# Reshaping a minibinder against a DinB family protein

The surface in question is a largely helical face of a DinB family protein from a Rhodothermaceae bacterium, where charged and polar side chains mingle with leucines, alanines and tyrosines. The sequence may represent one domain of the protein.

Target: MSELERRRGELLDQLNYLLDEIASLRSITSRLHEAQITNTERGPSVKQCYGSIIMRDRNEILPALEKLYRGKRSRAAKEVDWNRRPMEEILTEVEAARQSVIAAAGRLKPQDWTQEVADGMDVYQLLLRASHADADTLREVAQKLYRSHS

Starting binder, 70 residues: MEEEEEEFIHIIIEELIDILEKFDEFLEEIEENDDDDDDDDDERERFFIFLKDIFRIAYRLLIRLLIKII

Modelled complex:
Amino acid sequence: MSELERRRGELLDQLNYLLDEIASLRSITSRLHEAQITNTERGPSVKQCYGSIIMRDRNEILPALEKLYRGKRSRAAKEVDWNRRPMEEILTEVEAARQSVIAAAGRLKPQDWTQEVADGMDVYQLLLRASHADADTLREVAQKLYRSHS
Amino acid sequence: MEEEEEEFIHIIIEELIDILEKFDEFLEEIEENDDDDDDDDDERERFFIFLKDIFRIAYRLLIRLLIKII
């Protein structure tokens, strides 16, 4: 396996970790109070954090990847009040959004990964930025859950 | 759960959160300073990927600890 193929596989694994992290959170959702997961004090709520991942995957990443093999898709940005959505629905939606991104990336040929798709970034750089943003968002979730418990 | 064990878990969670926050700030600092470098350095990118893997492992540990006290 070439070095480039290994690096791309490692990046896709990083994006897949979100699914494991969601599964872990699902294991405790029955113990979370609505006030804990909608609290916007000192930053976005837990629901809003996962909402931001959904919006980035659906509105930025997936269209950029699909442009490479089926042309540009128009996607209307829709404002969503994530705090009004059930947490289980949000978790299901973020899983679906990430699975779509990974499936779309899996359809790409090796040469597609170096094609510019957004703001001077190629596919690899776009997905690397998404992996970094996941980490920041999940750190915020952990902080919110911990603060509201203590 | 024993009160002493729960207090120990709280201490660990607080240290992990603090470490992750400081490390993330460190990575942001490195990325900002890298703006002067147009080199396509594959080794530097692999280092960032490796560090983010460590962050994800630490996050999963955090969630497991939170499960014990929630």

Every structure and every effect of a sequence change described here comes from computation, and none from measurement. Each step makes replacements in the incumbent, the best binder so far. At the outset that is the starting design, which cannot be placed reliably on the target.

## Step 1: R56W + L66S

Both residues lie in binder helix 2 and have no dependable contacts yet. The variant underperforms in silico. It too lacks a reliable placement, so no contact explains the decline.

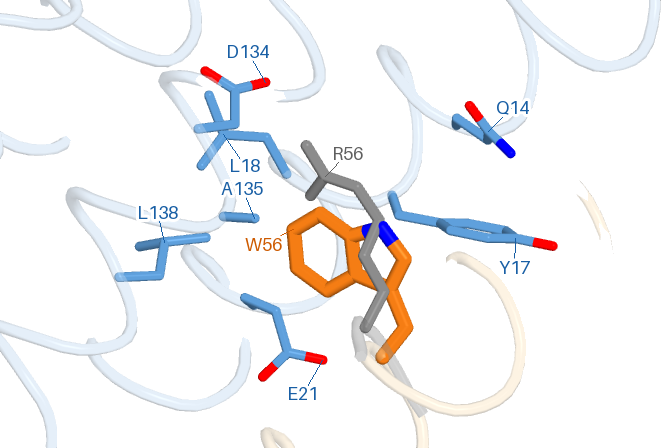
R56W near target Y17, E21 and A135, with the old side chain gray, the new one orange and target residues blue. Throughout, dashed lines are the polar contacts of just the one model drawn; the text follows the consensus of the predictions, so the two can differ.

## Step 2: D41K + F55Y

These helix 2 residues also start without defined partners. Predicted binding is improved, and this variant becomes the incumbent. The binder now docks, with Y55 resting against target A135 and hydrogen bonding to its backbone, while K41 grazes target Q125. The added hydroxyl plausibly helps fix the orientation, although the charge reversal at 41 may also contribute.

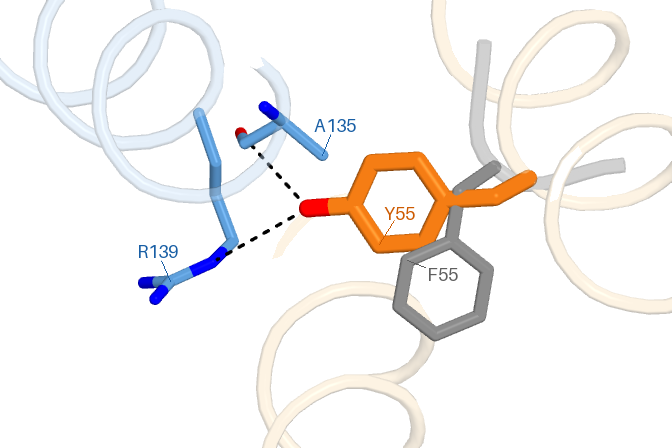
F55Y beside target A135 and R139.

## Step 3: L20Y + E21R + L66S

Binder L20 and E21, in helix 1, lie against target R139, and L66 meets target A142 and Y146. Computed binding goes down sharply, and the docking becomes uncertain. Arginine beside R139 may be repelled, and serine gives up nonpolar bulk, but the three effects cannot be separated.

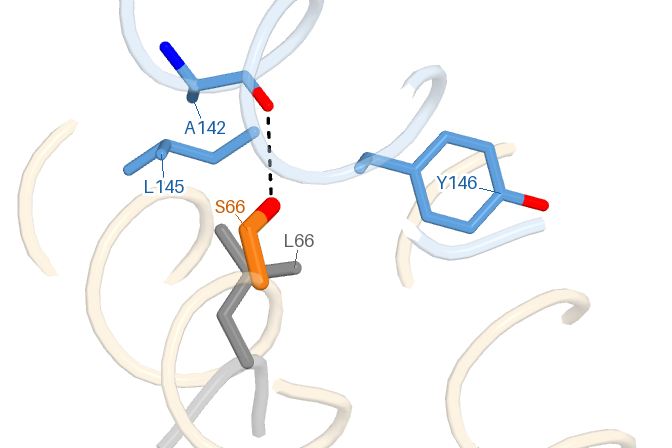
L66S with target A142, L145 and Y146.

## Step 4: E21K + Y55N

Binder E21 touches target R139, and Y55 holds the backbone hydrogen bond to target A135. The modelled interaction gets weaker, leaving no settled arrangement. Lysine again brings positive charge toward R139, while asparagine probably lacks tyrosine's reach.

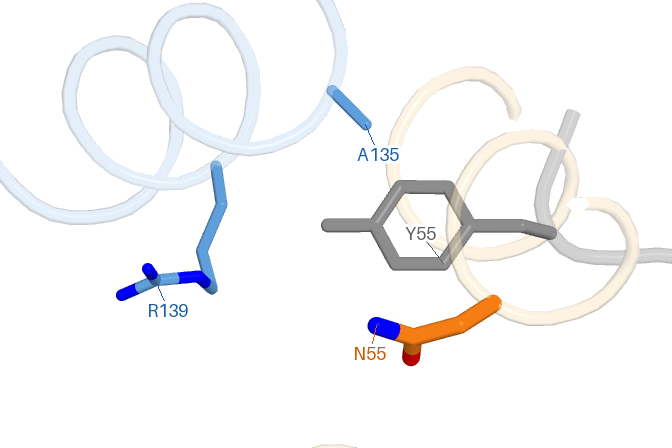
Y55N next to target A135 and R139.

## Step 5: L66F + I67F

Near the end of helix 2, L66 contacts target A142 and Y146, and I67 contacts target I28. The pair is predicted to be strongly deleterious. No trustworthy complex emerges, perhaps because adjacent rigid rings crowd a site that accepts aliphatic chains.

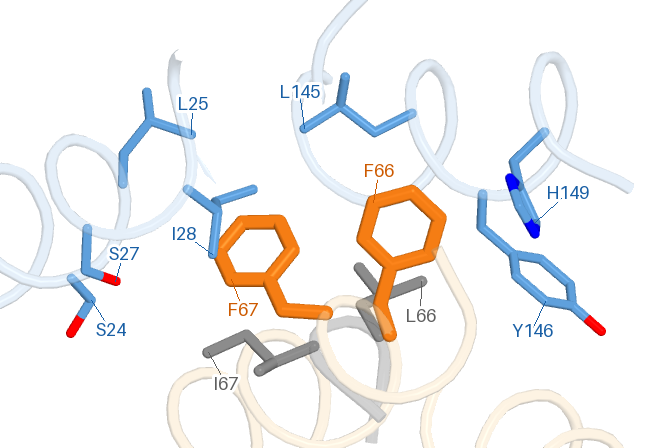
L66F and I67F among target I28, L145, Y146 and H149.

## Step 6: Y55M + R60Y

Binder Y55 bonds to target A135, and R60 leans on target Y17. Predicted binding is essentially unchanged, so the incumbent stays. The binder shifts: M55 has no lasting partner, Y60 touches target E21 and hydrogen bonds to S24, and binder R56 gains a salt bridge to target E21. Helix 1 loses contacts with target R139 and Q143. Gains and losses apparently balance, so tyrosine at 55 is not indispensable in every arrangement.

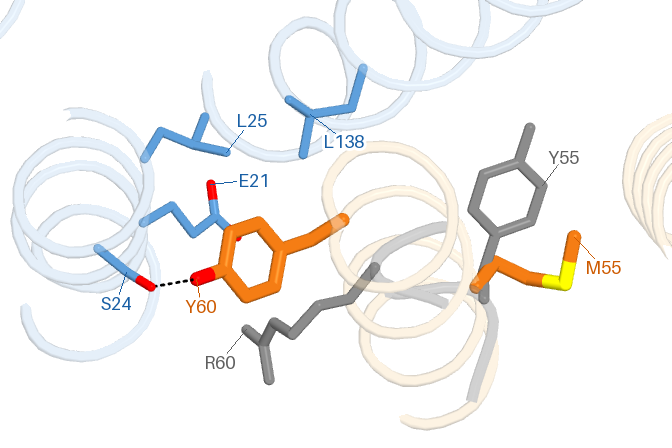
Y55M and R60Y with target E21, S24, L25 and L138, the old binder laid onto the new pose.

## Step 7: I17N + R60Y

Binder I17, in helix 1, sits against target Q143 and Y146, and R60 against target Y17. Predicted binding is greatly reduced, and the binder's position is unresolved. Since R60Y was tolerated in the previous pairing, the loss of isoleucine's nonpolar surface is the likelier cause, though the backgrounds differ.

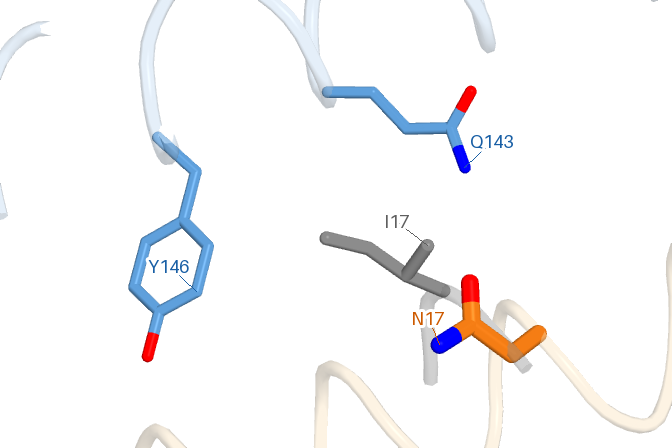
I17N near target Q143 and Y146, the variant laid onto the earlier design's pose.

## Step 8: E14K + K41E

Binder E14 touches and hydrogen bonds to target Y146, whereas K41 only brushes target Q125. These charge reversals underperform in silico and leave the docking in doubt. Lysine cannot accept a hydrogen bond as glutamate does, and position 41 turns acidic again, as in the starting design. Either could matter.

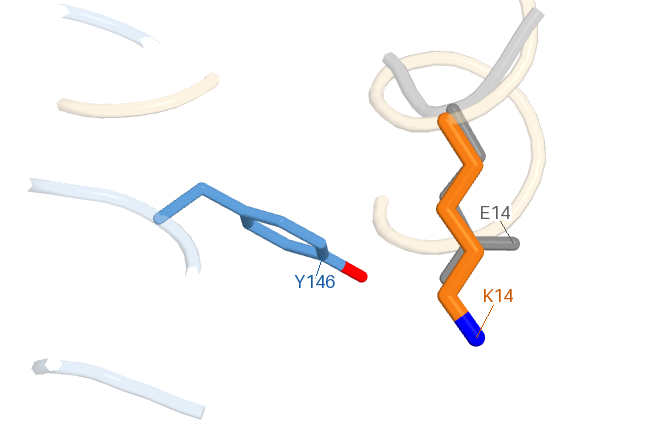
E14K beside target Y146.

## Step 9: I49R + I70Q

Binder I49, in helix 2, skims target E10 and Q14, and the terminal I70 touches target I28 and H149. Computed binding goes down. R49 forms a salt bridge with E10 but also approaches the like charge of target R6, while Q70 keeps H149 and loses I28. The bridge from binder D42 to target R7 also disappears. The new ion pair seems insufficient to offset these costs.

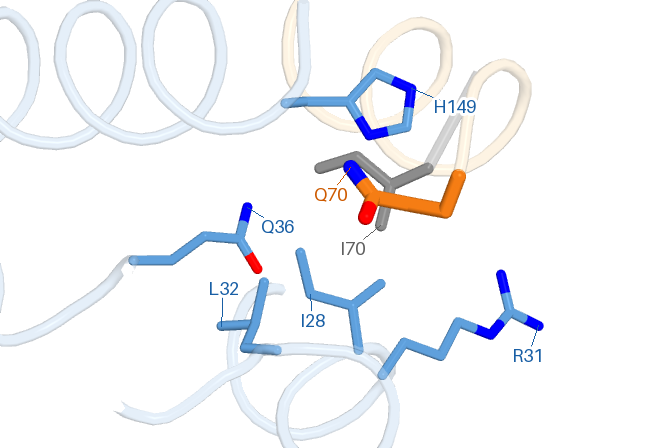
I70Q with target I28, R31 and H149.

## Step 10: R56H + I63T + L66M

Along helix 2, R56 contacts target Y17 and shares a backbone hydrogen bond with it, I63 lightly touches target E21, S24 and A142, and L66 meets target A142 and Y146. The modelled interaction gets much stronger, and all three replacements enter the incumbent.

H56 stays against Y17 and hydrogen bonds to target E21. T63 settles against target S24 and L25, and M66 extends its contacts to target I28 and L145. Helix 1 also gains contacts with target R129 and H132. Flexible methionine may fit this nonpolar patch better than leucine, serine or phenylalanine, but no replacement can be credited alone.

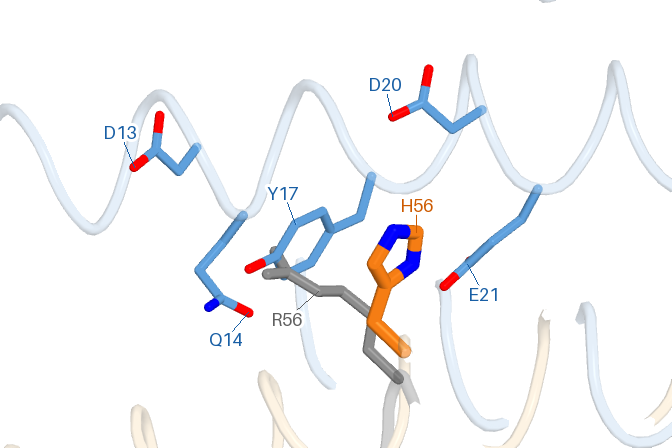
R56H among target Q14, Y17 and E21.

## Step 11: I17Q + R46H + K52T

Binder I17 touches target Q143, and R46 sits near the like-charged target R6. K52 contacts target Q14, S131 and A135, with a hydrogen bond to S131. The set is predicted to be highly deleterious. Q17 and H46 make only glancing contacts, and T52 loses A135 and the hydrogen bond. Helix 1 also gives up contacts with target R139 and H132, suggesting that a looser fit outweighs any relief of repulsion.

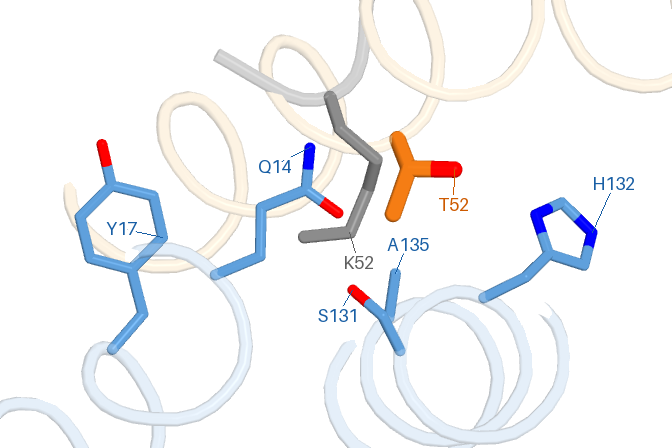
K52T near target Q14, S131 and A135.

## Step 12: I13Y + Y55V

Binder I13, in helix 1, rests on target Y146, and Y55 bonds to the backbone of target A135. Predicted binding is reduced by a wide margin, with no clear docking. Valine cannot supply that side-chain hydrogen bond, and tyrosine at 13 may be too bulky.

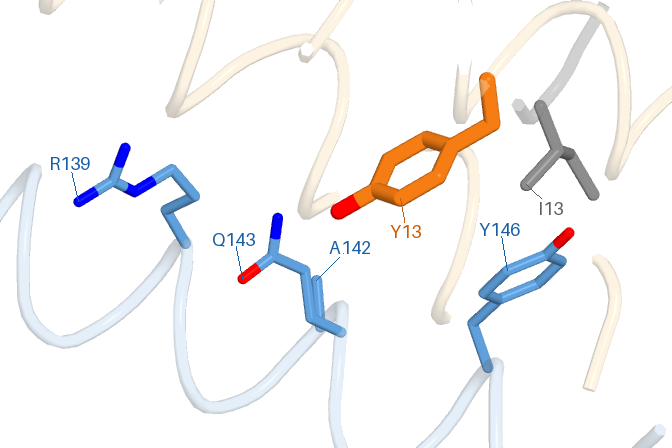
I13Y with target A142, Q143 and Y146.

## Step 13: L20W + E28V

In helix 1, L20 touches target R139 and E28 touches target H132. This variant badly underperforms in silico and cannot be placed with confidence. Tryptophan may crowd R139, as tyrosine may have earlier, and valine is a relatively poor helix former.

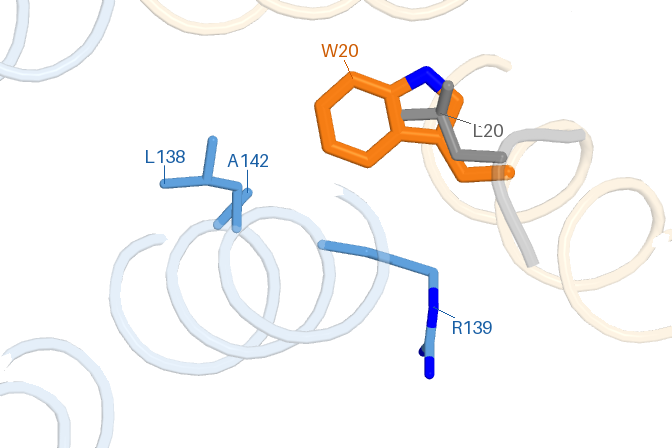
L20W beside target L138, R139 and A142.

## Step 14: L20A + I67V

Binder L20 lies against target R139, while I67 contacts target I28 and shares a backbone hydrogen bond with target R31. Computed binding goes down steeply, and the complex becomes ill defined. Both replacements remove nonpolar bulk. Larger and smaller residues at 20 have now fared poorly, hinting that leucine's size fits, although each came with other changes.

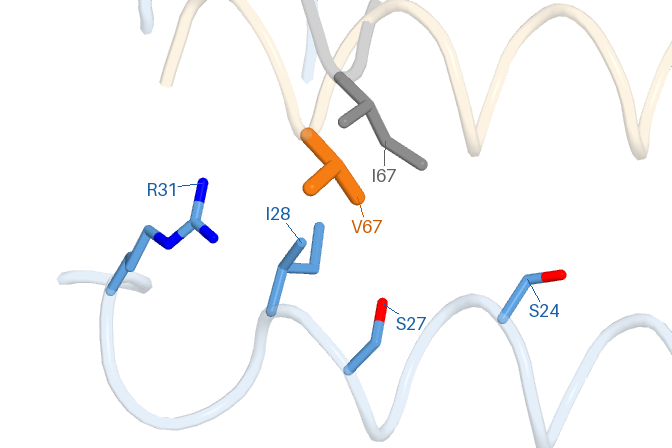
I67V near target S27, I28 and R31.

## Step 15: K52L + Y59F

Binder K52 touches target Q14, S131 and A135 and hydrogen bonds to S131. Y59, also in helix 2, lies among target E21, L25, L138 and A142, bonding to the backbone of L138. The modelled interaction gets stronger, making this the incumbent.

L52 contacts target Q14 and H132, and F59 keeps all of tyrosine's neighbours without the hydrogen bond. Burying polar groups costs them their water, so nonpolar side chains may suit these positions better despite the lost bonds.

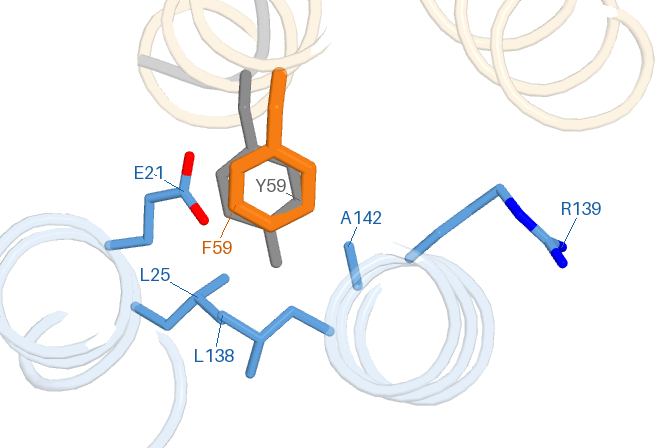
Y59F among target E21, L25, L138 and A142.

## Step 16: L27V + F59Y

Binder L27, in helix 1, touches target H132, and F59 occupies the site around target L25 and L138. Predicted binding is reduced. V27 still reaches H132 and Y59 regains its bond to L138, but backbone hydrogen bonds from helix 1 to target R129 and H132 vanish. The result is consistent with a preference for phenylalanine at 59, though valine may share the blame.

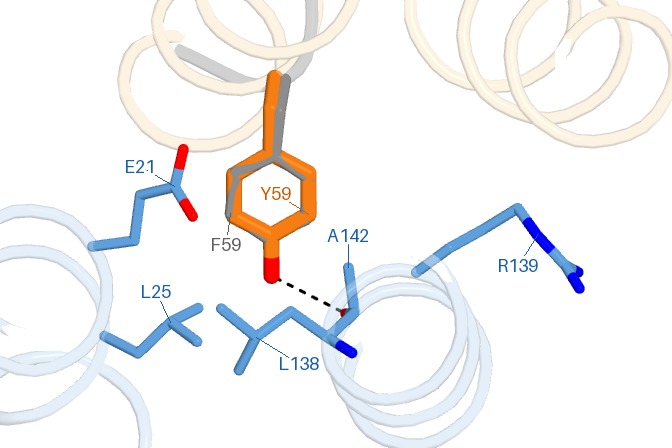
F59Y with target E21, L25, L138 and A142.

## Step 17: E14K + H56Y + I70T

Binder E14 hydrogen bonds to target Y146, H56 bonds to target Q14 and E21 while touching Y17, and I70 contacts target I28 and H149. The modelled interaction gets far weaker. K14 still touches Y146 but loses the bond. Y56 trades its bonds for ones to the backbone of target S131 and A135, and T70 exchanges I28 for target R31. These new hydrogen bonds apparently fail to make up for the original contacts.

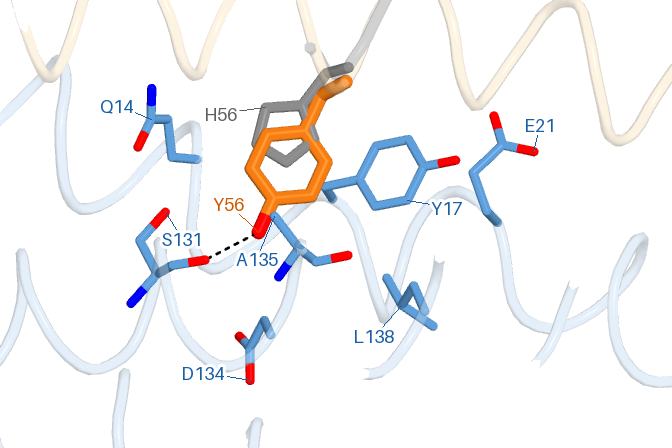
H56Y near target Q14, Y17, E21, S131 and A135.

## Step 18: E21D + E28Q

Binder E21 forms a salt bridge with target R139 and a hydrogen bond with Q143, while E28 now only grazes target H132. The pair is predicted to be roughly neutral, and the incumbent is retained. D21 preserves both polar interactions and Q28 remains peripheral, suggesting that charge matters more than length at 21.

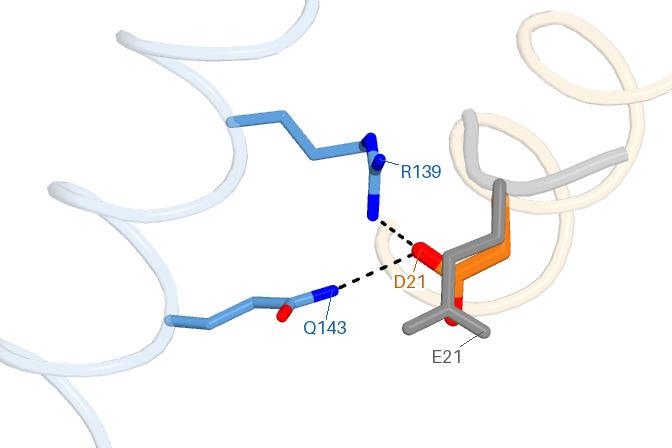
E21D beside target R139 and Q143.

## The resulting design

The best design is that of step 15, carrying D41K + K52L + F55Y + R56H + Y59F + I63T + L66M, all in helix 2. It far outperforms the start in silico and has a confidently predicted interface.

Final binder: MEEEEEEFIHIIIEELIDILEKFDEFLEEIEENDDDDDDDKDERERFFIFLLDIYHIAFRLLTRLMIKII

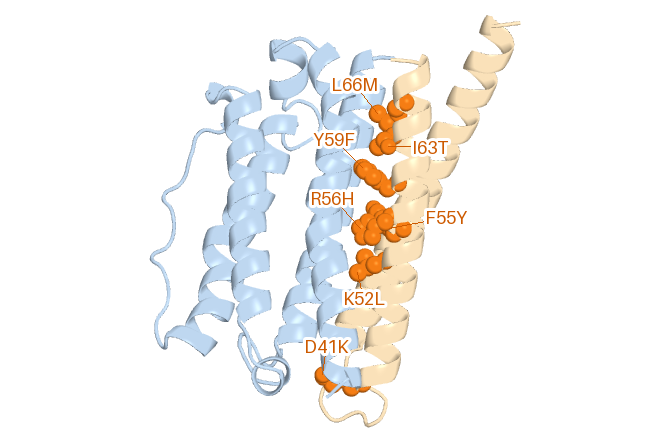
The whole final complex, with the target pale blue, the binder pale orange and side chains that differ from the start as orange spheres.

## What this target wants

Because replacements came in groups, these preferences are inferences. On binder helix 2, the predictions favor nonpolar side chains of fitting size: L52 by target H132, F59 among target L25, L138 and A142, M66 against target I28, L145 and Y146, and isoleucines at 67 and 70 against I28. They also favor well-placed polar groups: Y55 reaching the backbone of target A135, H56 bonding to target Q14 and E21, and a small T63 beside target L25. At the helix's other end, K41 pairs with target D122, and D42 and E45 with target R7.

On helix 1, they favor aliphatic residues at 13, 17, 20 and 27, along target Y146, Q143, R139 and H132 respectively. Glutamate suits 14, opposite Y146, and either acidic residue suits 21, opposite R139.

The predictions disfavor positive charge at binder positions 14 and 21, large aromatic rings at 13, 20, 56, 66 and 67, and polar replacements for I17 or I70. An extra hydrogen bond or salt bridge does not reliably improve predicted binding when the surrounding fit suffers.